Client: The target is a SiaC family regulatory phosphoprotein domain-containing protein from Cytophagales.

Target sequence: MTQSFVSYPGPAYPQVAIDLNASNFTLQGDSFMLLADEFYGQLTQKLRTLLNSPQLKPPLHCHFDLDYYDTKSFKCIYNILSMLQGSGKKIEVHWKIHFQDYASLETAIDLQGDFPGLNFVFD

Starting nanobody sequence: QVQLQESGGGLVQAGGSLRLSCAASGNISRIEIMGWYRQAPGKEREFVAGISNNGRTSYADSVKGRFTISRDNAKNTVYLQMNSLKPEDTAVYYCAVDIDIWDDDDDDTDYWGQGTQVTVSS

Structure prediction before any mutation:
Amino acid sequence: MTQSFVSYPGPAYPQVAIDLNASNFTLQGDSFMLLADEFYGQLTQKLRTLLNSPQLKPPLHCHFDLDYYDTKSFKCIYNILSMLQGSGKKIEVHWKIHFQDYASLETAIDLQGDFPGLNFVFD
Amino acid sequence: QVQLQESGGGLVQAGGSLRLSCAASGNISRIEIMGWYRQAPGKEREFVAGISNNGRTSYADSVKGRFTISRDNAKNTVYLQMNSLKPEDTAVYYCAVDIDIWDDDDDDTDYWGQGTQVTVSS
Repeated sequence: MTQSFVSYPGPAYPQVAIDLNASNFTLQGDSFMLLADEFYGQLTQKLRTLLNSPQLKPPLHCHFDLDYYDTKSFKCIYNILSMLQGSGKKIEVHWKIHFQDYASLETAIDLQGDFPGLNFVFD
Repeated sequence: QVQLQESGGGLVQAGGSLRLSCAASGNISRIEIMGWYRQAPGKEREFVAGISNNGRTSYADSVKGRFTISRDNAKNTVYLQMNSLKPEDTAVYYCAVDIDIWDDDDDDTDYWGQGTQVTVSS
């Protein structure tokens, strides 16, 4: 059973799913909300709690299955990746690539290079 | 600094239409998301519609199919076409923008207008 503990506040917000038993986190859809710092700040706190849970069985699988995101959302996600790397836990990052979009591929490669402590899997 | 000026609010009978406009001025080159929120007396402010600089749109479920957001990048203006208006749509409507800031820590990235009143009578 997938549990979400971050409400879906509206249609410009991505869907959040956290499944502690499966060691899985998913962020799916579009992200171009106003007030992104509030949403991603709350999400960051929940992820810190997940990372510190004695029930977590690494690796944590983090799926970023995003169709569209704006610059502010991307900055927030970048900071989440930094926090994940800094945890010292085994993290597998599944990043969605839009194969007909060269900028999407370039972004994925740049993220992999920026976060060598995270194990990237491109979808 | 971005300044926002809303217009187009007013009184309308249920079933009627209004078109809201919001013109942005100032440091507008970094505007990425423009949108509309609304707040009725005694209620929390709620999202209505948003549009990215690439034309991607999002609507609250309560307005989907009745409201249309659009953007004229040459005029730095966002519009909200409101059709089939209901008394429940009565609120102050606020224009909002979010700007593309990567290198500025802790600066405000969202700007809000003063609001325009929309009143829908039965």

Consultant: Every structure and effect we discuss is a prediction, and none comes from a binding measurement.

Client: What does changing the binder's glutamate 32 to leucine do?

Consultant: Predicted affinity decreases, so the starting sequence remains the working design. Glu32, in CDR1, hydrogen bonds to target Thr71, including its backbone, despite lying near the like-charged Asp70. Leucine cannot form those bonds, which may be why the variant has no reliable pose.

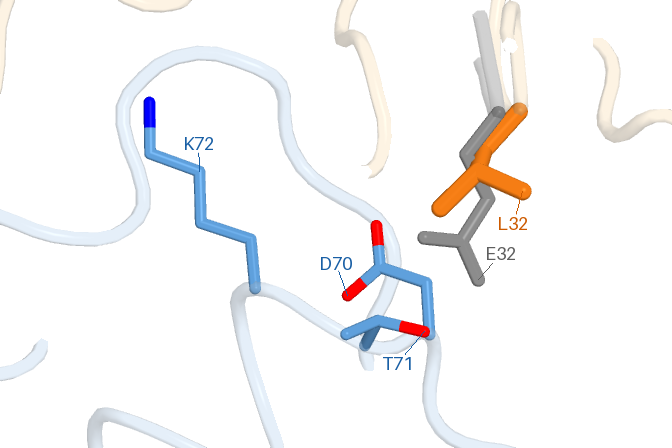
Glutamate 32 to leucine, with the old side chain gray, the new one orange, and target Asp70, Thr71 and Lys72 blue. Only one of the repeated predictions is pictured each time, with dashes for its possible hydrogen bonds; the text counts only contacts that most of the models share.

Client: What about isoleucine 33 to tyrosine with glycine 50 to arginine?

Consultant: The pair is predicted to be deleterious. Ile33 rests against target Phe32, Leu34 and Asp70, while Gly50 in CDR2 just grazes Phe32. The variant cannot be placed with confidence. Crowding is plausible, since both residues grow, but either could be responsible.

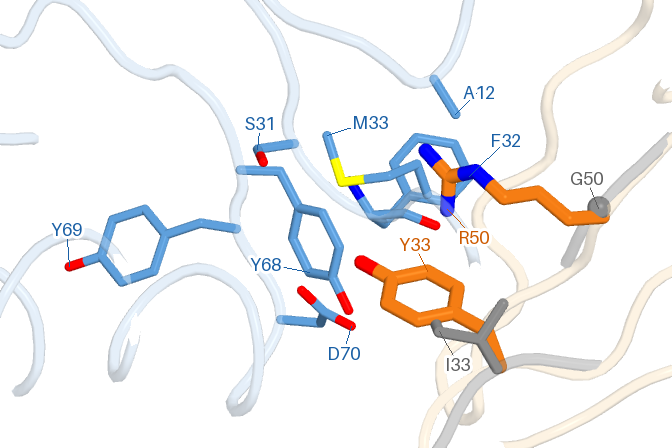
Isoleucine 33 to tyrosine and glycine 50 to arginine, laid onto the earlier pose near target Phe32, Tyr68 and Asp70.

Client: And aspartate 100 to serine?

Consultant: That is predicted to be neutral, and the working design stands. Both side chains lie against target Thr71 from CDR3, which suggests that the negative charge adds little here.

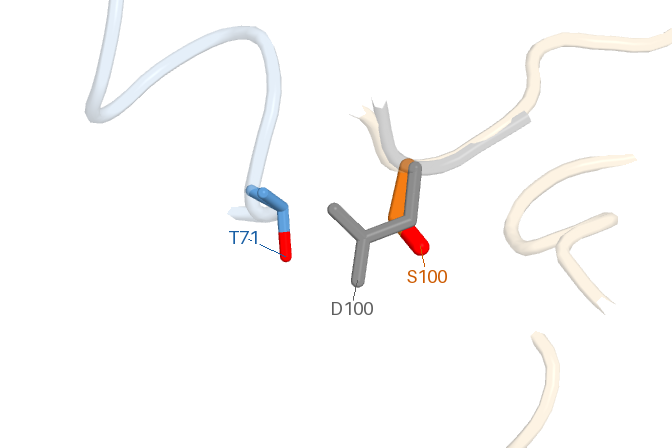
Aspartate 100 to serine, beside target Thr71.

Client: How does glycine 35 to arginine fare with aspartate 100 to phenylalanine?

Consultant: Predicted affinity increases greatly, and this variant becomes the working design. Gly35 in CDR1 has no stable contact, whereas Arg35 hydrogen bonds to the backbone of target Phe32 and leans on Leu34. Phe100 keeps the contact with target Thr71 and adds Lys72 and Lys75, whose long hydrocarbon stems can suit an aromatic ring.

Elsewhere, binder Asp106 gains a salt bridge to target Lys75, although binder Thr109 loses its hydrogen bond to Lys72. Both replacements add contacts, so neither can take sole credit.

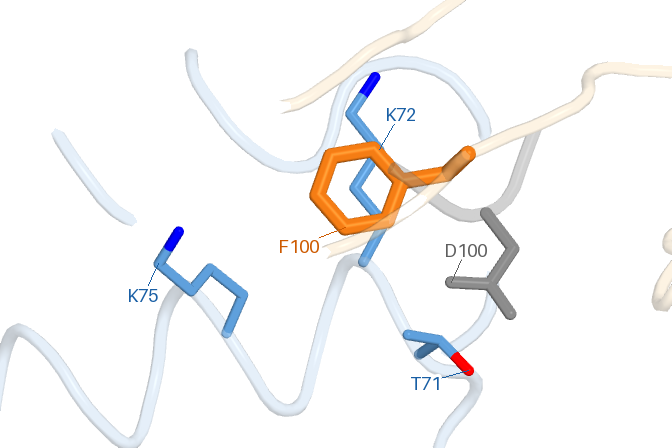
Aspartate 100 to phenylalanine, with target Thr71, Lys72 and Lys75.

Client: What happens with asparagine 54 to glycine plus aspartate 106 to glycine?

Consultant: Together they are predicted to be deleterious and are not kept. CDR2 loses the contact of Asn54 with target Tyr68, and CDR3 loses the salt bridge from Asp106 to target Lys75. A new bridge between binder Arg35 and target Asp70 apparently does not compensate. Glycines may also loosen both loops.

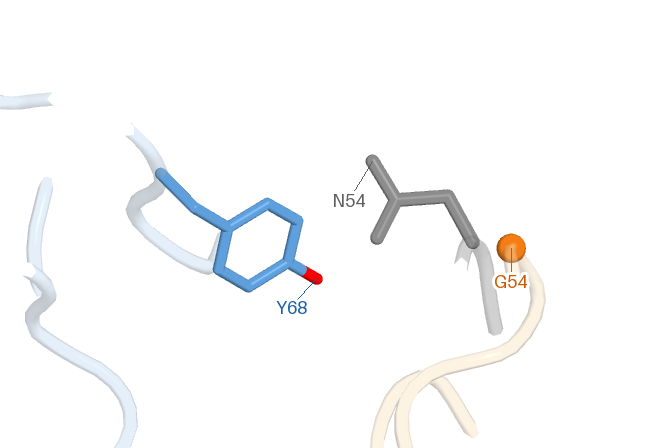
Asparagine 54 to glycine, beside target Tyr68.

Client: And asparagine 53 to glutamate?

Consultant: Predicted affinity is about unchanged, so Asn53 stays. Either residue only brushes target Tyr68. Some contacts shift elsewhere, but this edge of CDR2 seems to tolerate an acid.

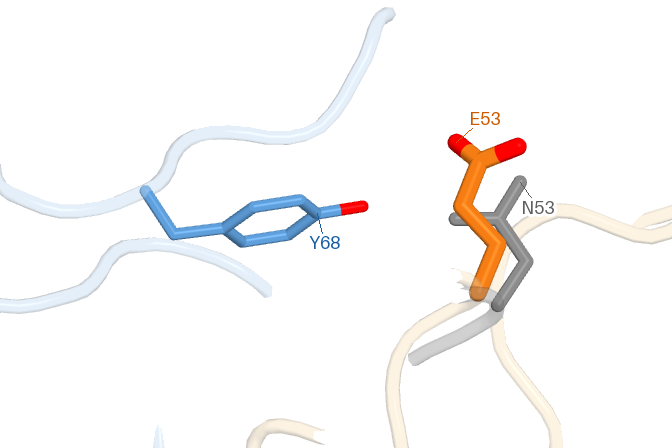
Asparagine 53 to glutamate, near target Tyr68.

Client: What about asparagine 53 to lysine?

Consultant: That replacement is predicted to be strongly deleterious, and no dependable pose emerges. The faint contact of Asn53 with target Tyr68 does not explain this. Since glutamate is tolerated, positive charge is a likelier cause than the loss of asparagine.

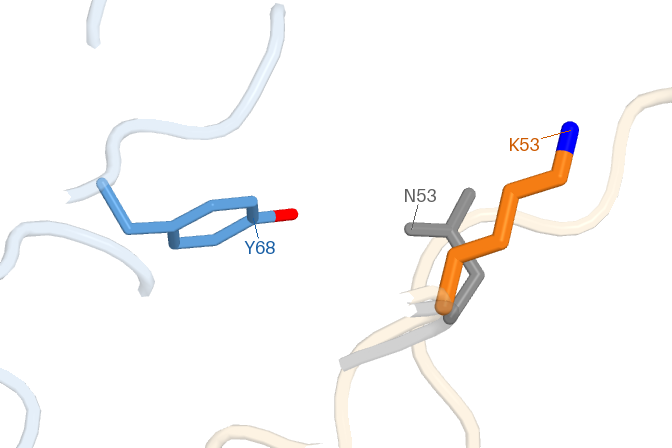
Asparagine 53 to lysine, near target Tyr68.

Client: How about tyrosine 59 to arginine with aspartate 106 to glutamate?

Consultant: Predicted affinity decreases sharply. Arg59 gives up the light touch of Tyr59 on target Pro11, and Glu106, though still acidic, fails to hold the salt bridge to target Lys75. Binder Ile33, Phe47 and Ser58 also lose contact with target Tyr68, Pro11 and Ala12, respectively. The disturbance is broad and cannot be assigned to either replacement alone.

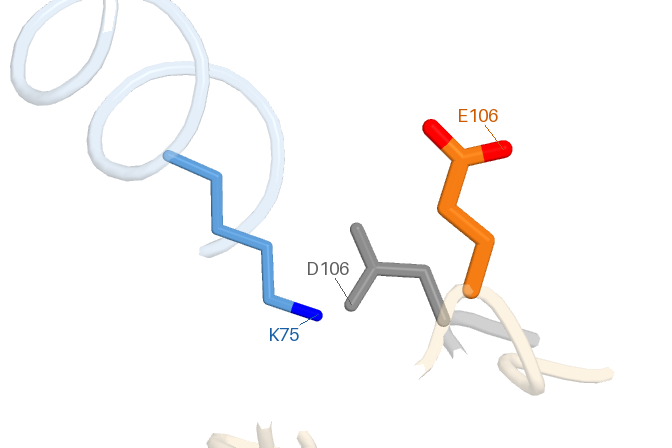
Aspartate 106 to glutamate, with target Lys75.

Client: What does isoleucine 33 to valine do?

Consultant: It is predicted to be beneficial and enters the working design. Ile33 touches target Phe32, Tyr68 and Asp70, while the shorter valine keeps only Phe32. Meanwhile, binder Arg35 gains a salt bridge to Asp70, and framework Trp112 meets target Leu34. Trimming the side chain may let its neighbours settle better, even though binder Asp98 now lies near the like-charged Asp70.

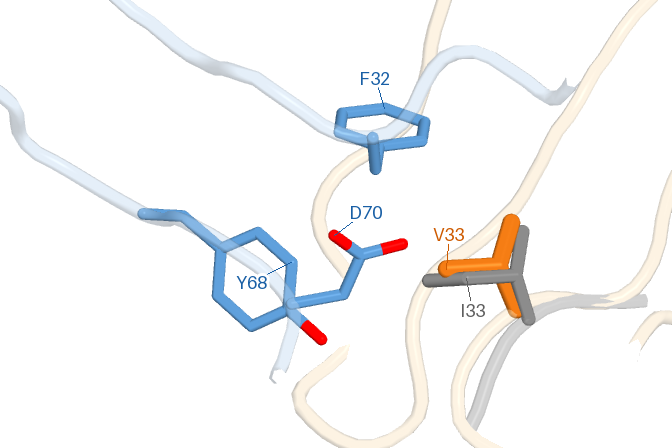
Isoleucine 33 to valine, with target Phe32, Tyr68 and Asp70.

Client: And serine 58 to alanine?

Consultant: Predicted affinity increases, and Ala58 is carried forward. Both residues sit in CDR2 against target Pro11, Ala12 and Phe32, but alanine gives up a hydrogen bond to the Ala12 backbone. This patch is largely nonpolar, so a methyl group may suit it better: a hydrogen bond does not always repay the cost of taking a hydroxyl out of water.

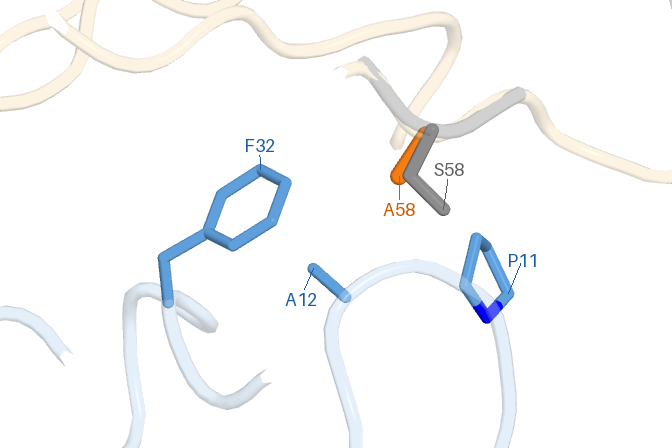
Serine 58 to alanine, with target Pro11, Ala12 and Phe32.

Client: What comes of arginine 35 to leucine?

Consultant: It is predicted to be strongly deleterious, so Arg35 stays. Leucine still reaches target Leu34 but loses the hydrogen bond to the Phe32 backbone and the salt bridge to Asp70. Because this replacement comes alone, it suggests that arginine's polar head matters beyond simply filling space.

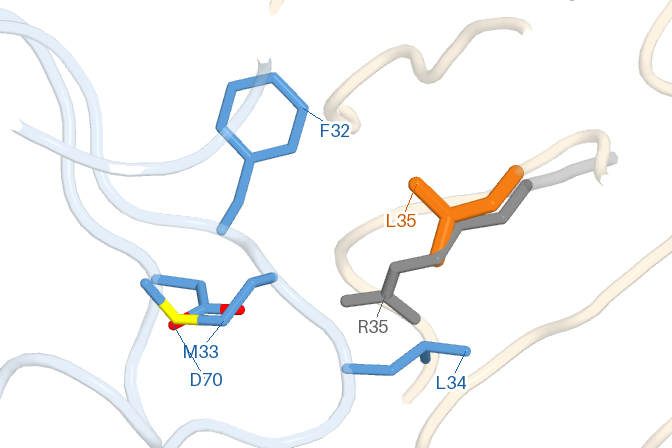
Arginine 35 to leucine, with target Phe32, Met33, Leu34 and Asp70.

Client: And phenylalanine 100 to histidine together with aspartate 110 to glycine?

Consultant: There is a large decrease in predicted affinity. His100 retains target Thr71 but loses Lys72 and Lys75, and Gly110 drops the marginal contact of Asp110 with target Leu34. The smaller, more polar ring may cover the helix poorly, though glycine could also alter the shape of CDR3. Their effects are not separated.

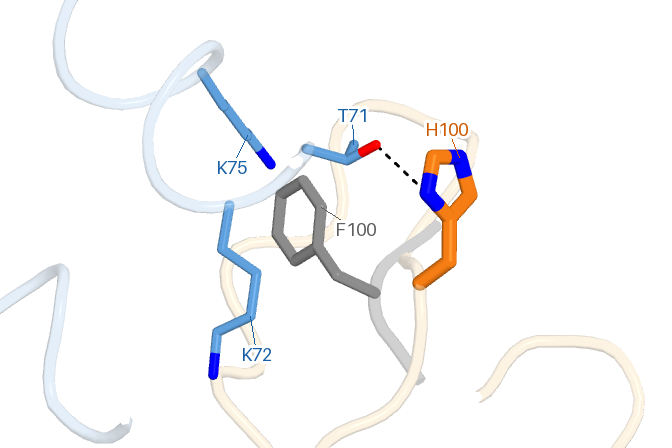
Phenylalanine 100 to histidine, with target Thr71, Lys72 and Lys75.

Client: What about tyrosine 59 to histidine?

Consultant: This variant is predicted to be neutral, and Tyr59 is retained. Either ring only skims target Pro11, consistent with a peripheral position. That does not establish whether the earlier arginine would be tolerated alone.

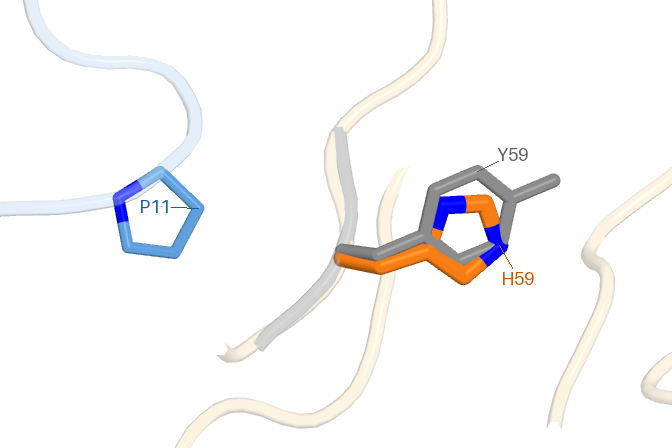
Tyrosine 59 to histidine, near target Pro11.

Client: How does valine 33 to proline fare?

Consultant: Predicted affinity decreases greatly. Val33 rests on target Phe32, whereas the proline variant finds no convincing pose. Proline is similar in size but restricts the backbone and removes its amide hydrogen, so it may distort the stretch carrying binder Glu32 and Arg35.

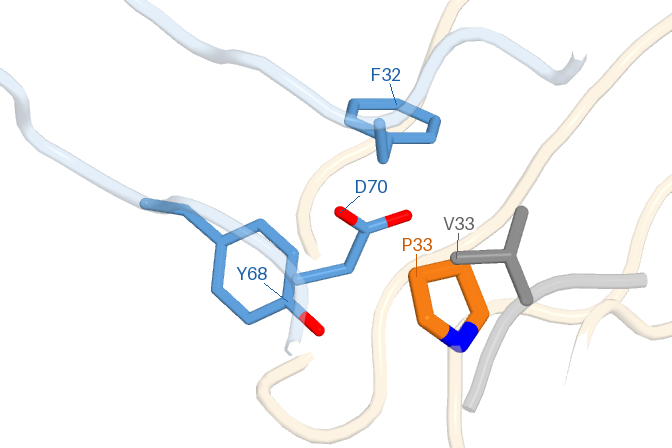
Valine 33 to proline, with target Phe32, Tyr68 and Asp70.

Client: And aspartate 108 to arginine?

Consultant: The replacement is predicted to be deleterious. Asp108 in CDR3 forms a salt bridge with target Lys72, although it also lies near target Asp37. Arg108 makes no lasting contact, and the bridge from binder Asp106 to target Lys75 disappears too. Pairing with the lysines seems to matter more than relieving repulsion from Asp37.

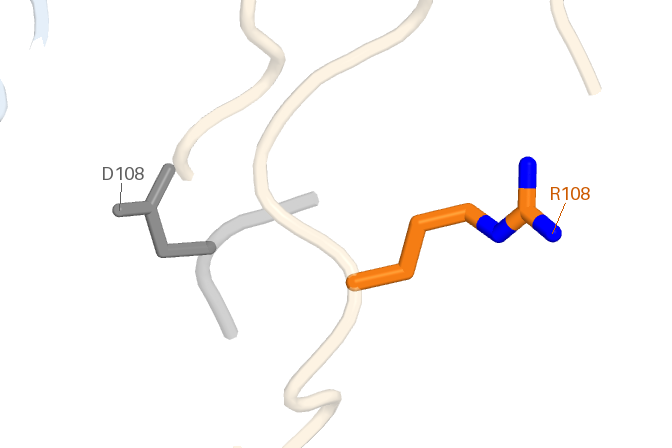
Aspartate 108 to arginine, with the old binder laid onto the new pose and no target residue close enough to draw.

Client: What does valine 33 to phenylalanine do?

Consultant: It is predicted to be strongly deleterious. Phe33 still contacts target Phe32, but binder Arg56 loses its contact with that residue, and binder Ala58 loses target Ala12. The ring may push CDR2 out of place, which fits the preference for valine over isoleucine and the result for the pair containing Tyr33.

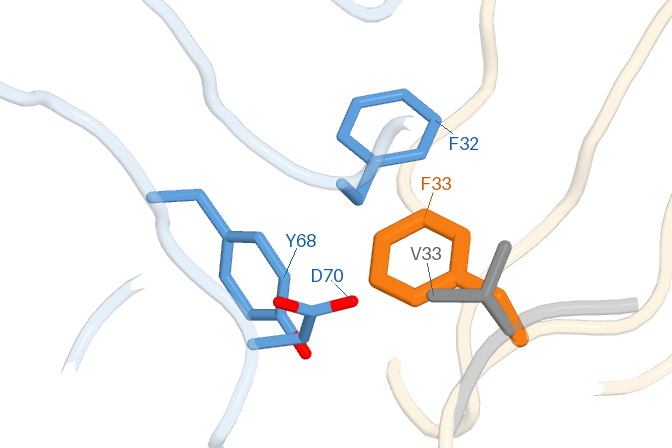
Valine 33 to phenylalanine, with target Phe32, Tyr68 and Asp70.

Client: How about tryptophan 102 to tyrosine?

Consultant: Predicted affinity decreases. Trp102 in CDR3 spans Thr71, Phe74, Lys75 and Tyr78 on the target helix, while tyrosine reaches only Thr71 and Lys75. Binder Asp106 also loses its bridge to Lys75, though binder Asp98 gains one to Lys72. The broader indole probably covers the target's aromatic residues better.

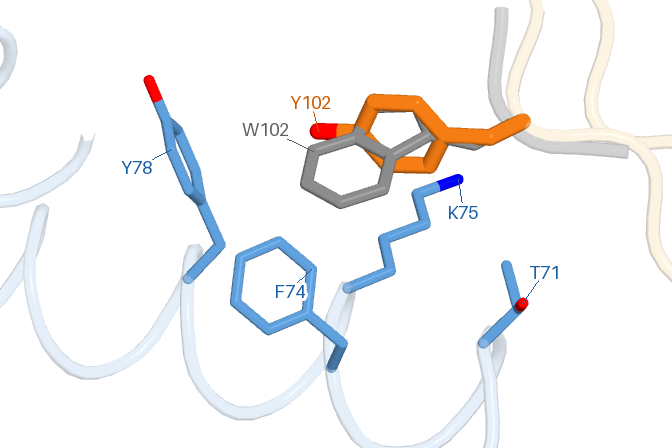
Tryptophan 102 to tyrosine, with target Thr71, Phe74, Lys75 and Tyr78.

Client: And aspartate 108 to lysine?

Consultant: That is predicted to be deleterious, so Asp108 stays. As with arginine, the salt bridge to target Lys72 goes, along with the one between binder Asp106 and target Lys75. The agreement suggests that these lysines repel a positive charge here.

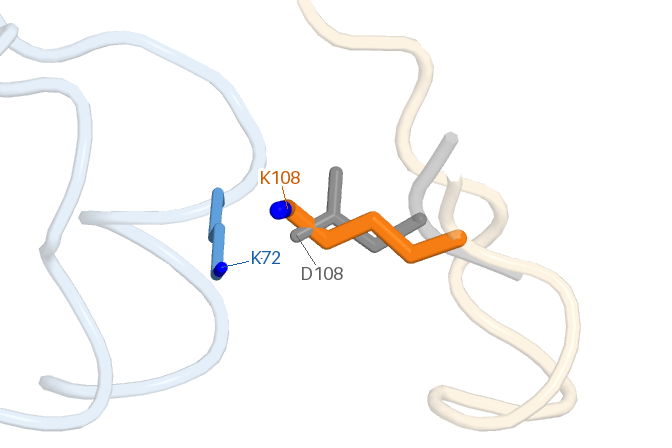
Aspartate 108 to lysine, with target Lys72.

Client: Which design is best overall?

Consultant: The working design carrying isoleucine 33 to valine, glycine 35 to arginine, serine 58 to alanine and aspartate 100 to phenylalanine. Its predicted affinity is far above that of the start, and its interface is modelled with confidence.

Final sequence: QVQLQESGGGLVQAGGSLRLSCAASGNISRIEVMRWYRQAPGKEREFVAGISNNGRTAYADSVKGRFTISRDNAKNTVYLQMNSLKPEDTAVYYCAVDIFIWDDDDDDTDYWGQGTQVTVSS

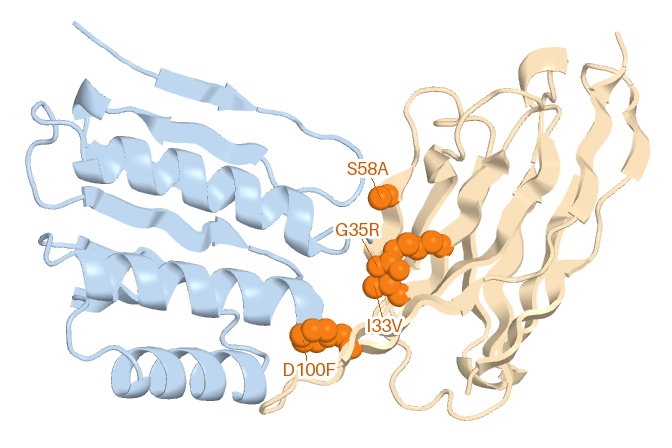
The whole final complex, with the target pale blue, the binder pale orange, and side chains that differ from the start as orange spheres.

Client: What does this target want from a binder?

Consultant: Around target Phe32, Leu34 and Asp70, the predictions favor arginine at binder position 35, for its backbone hydrogen bond and salt bridge, beside a compact valine at 33. They also favor keeping binder Glu32, which hydrogen bonds to target Thr71, and a small nonpolar residue at 58 against target Pro11 and Ala12.

Along the target helix, they favor tryptophan at binder position 102 and aspartate at 108. Phenylalanine at 100 and aspartate at 106 also appear suitable, though their support comes from paired replacements.

They disfavor bulky rings or proline at 33, leucine at 32 or 35, lysine at 53 and positive charge at 108.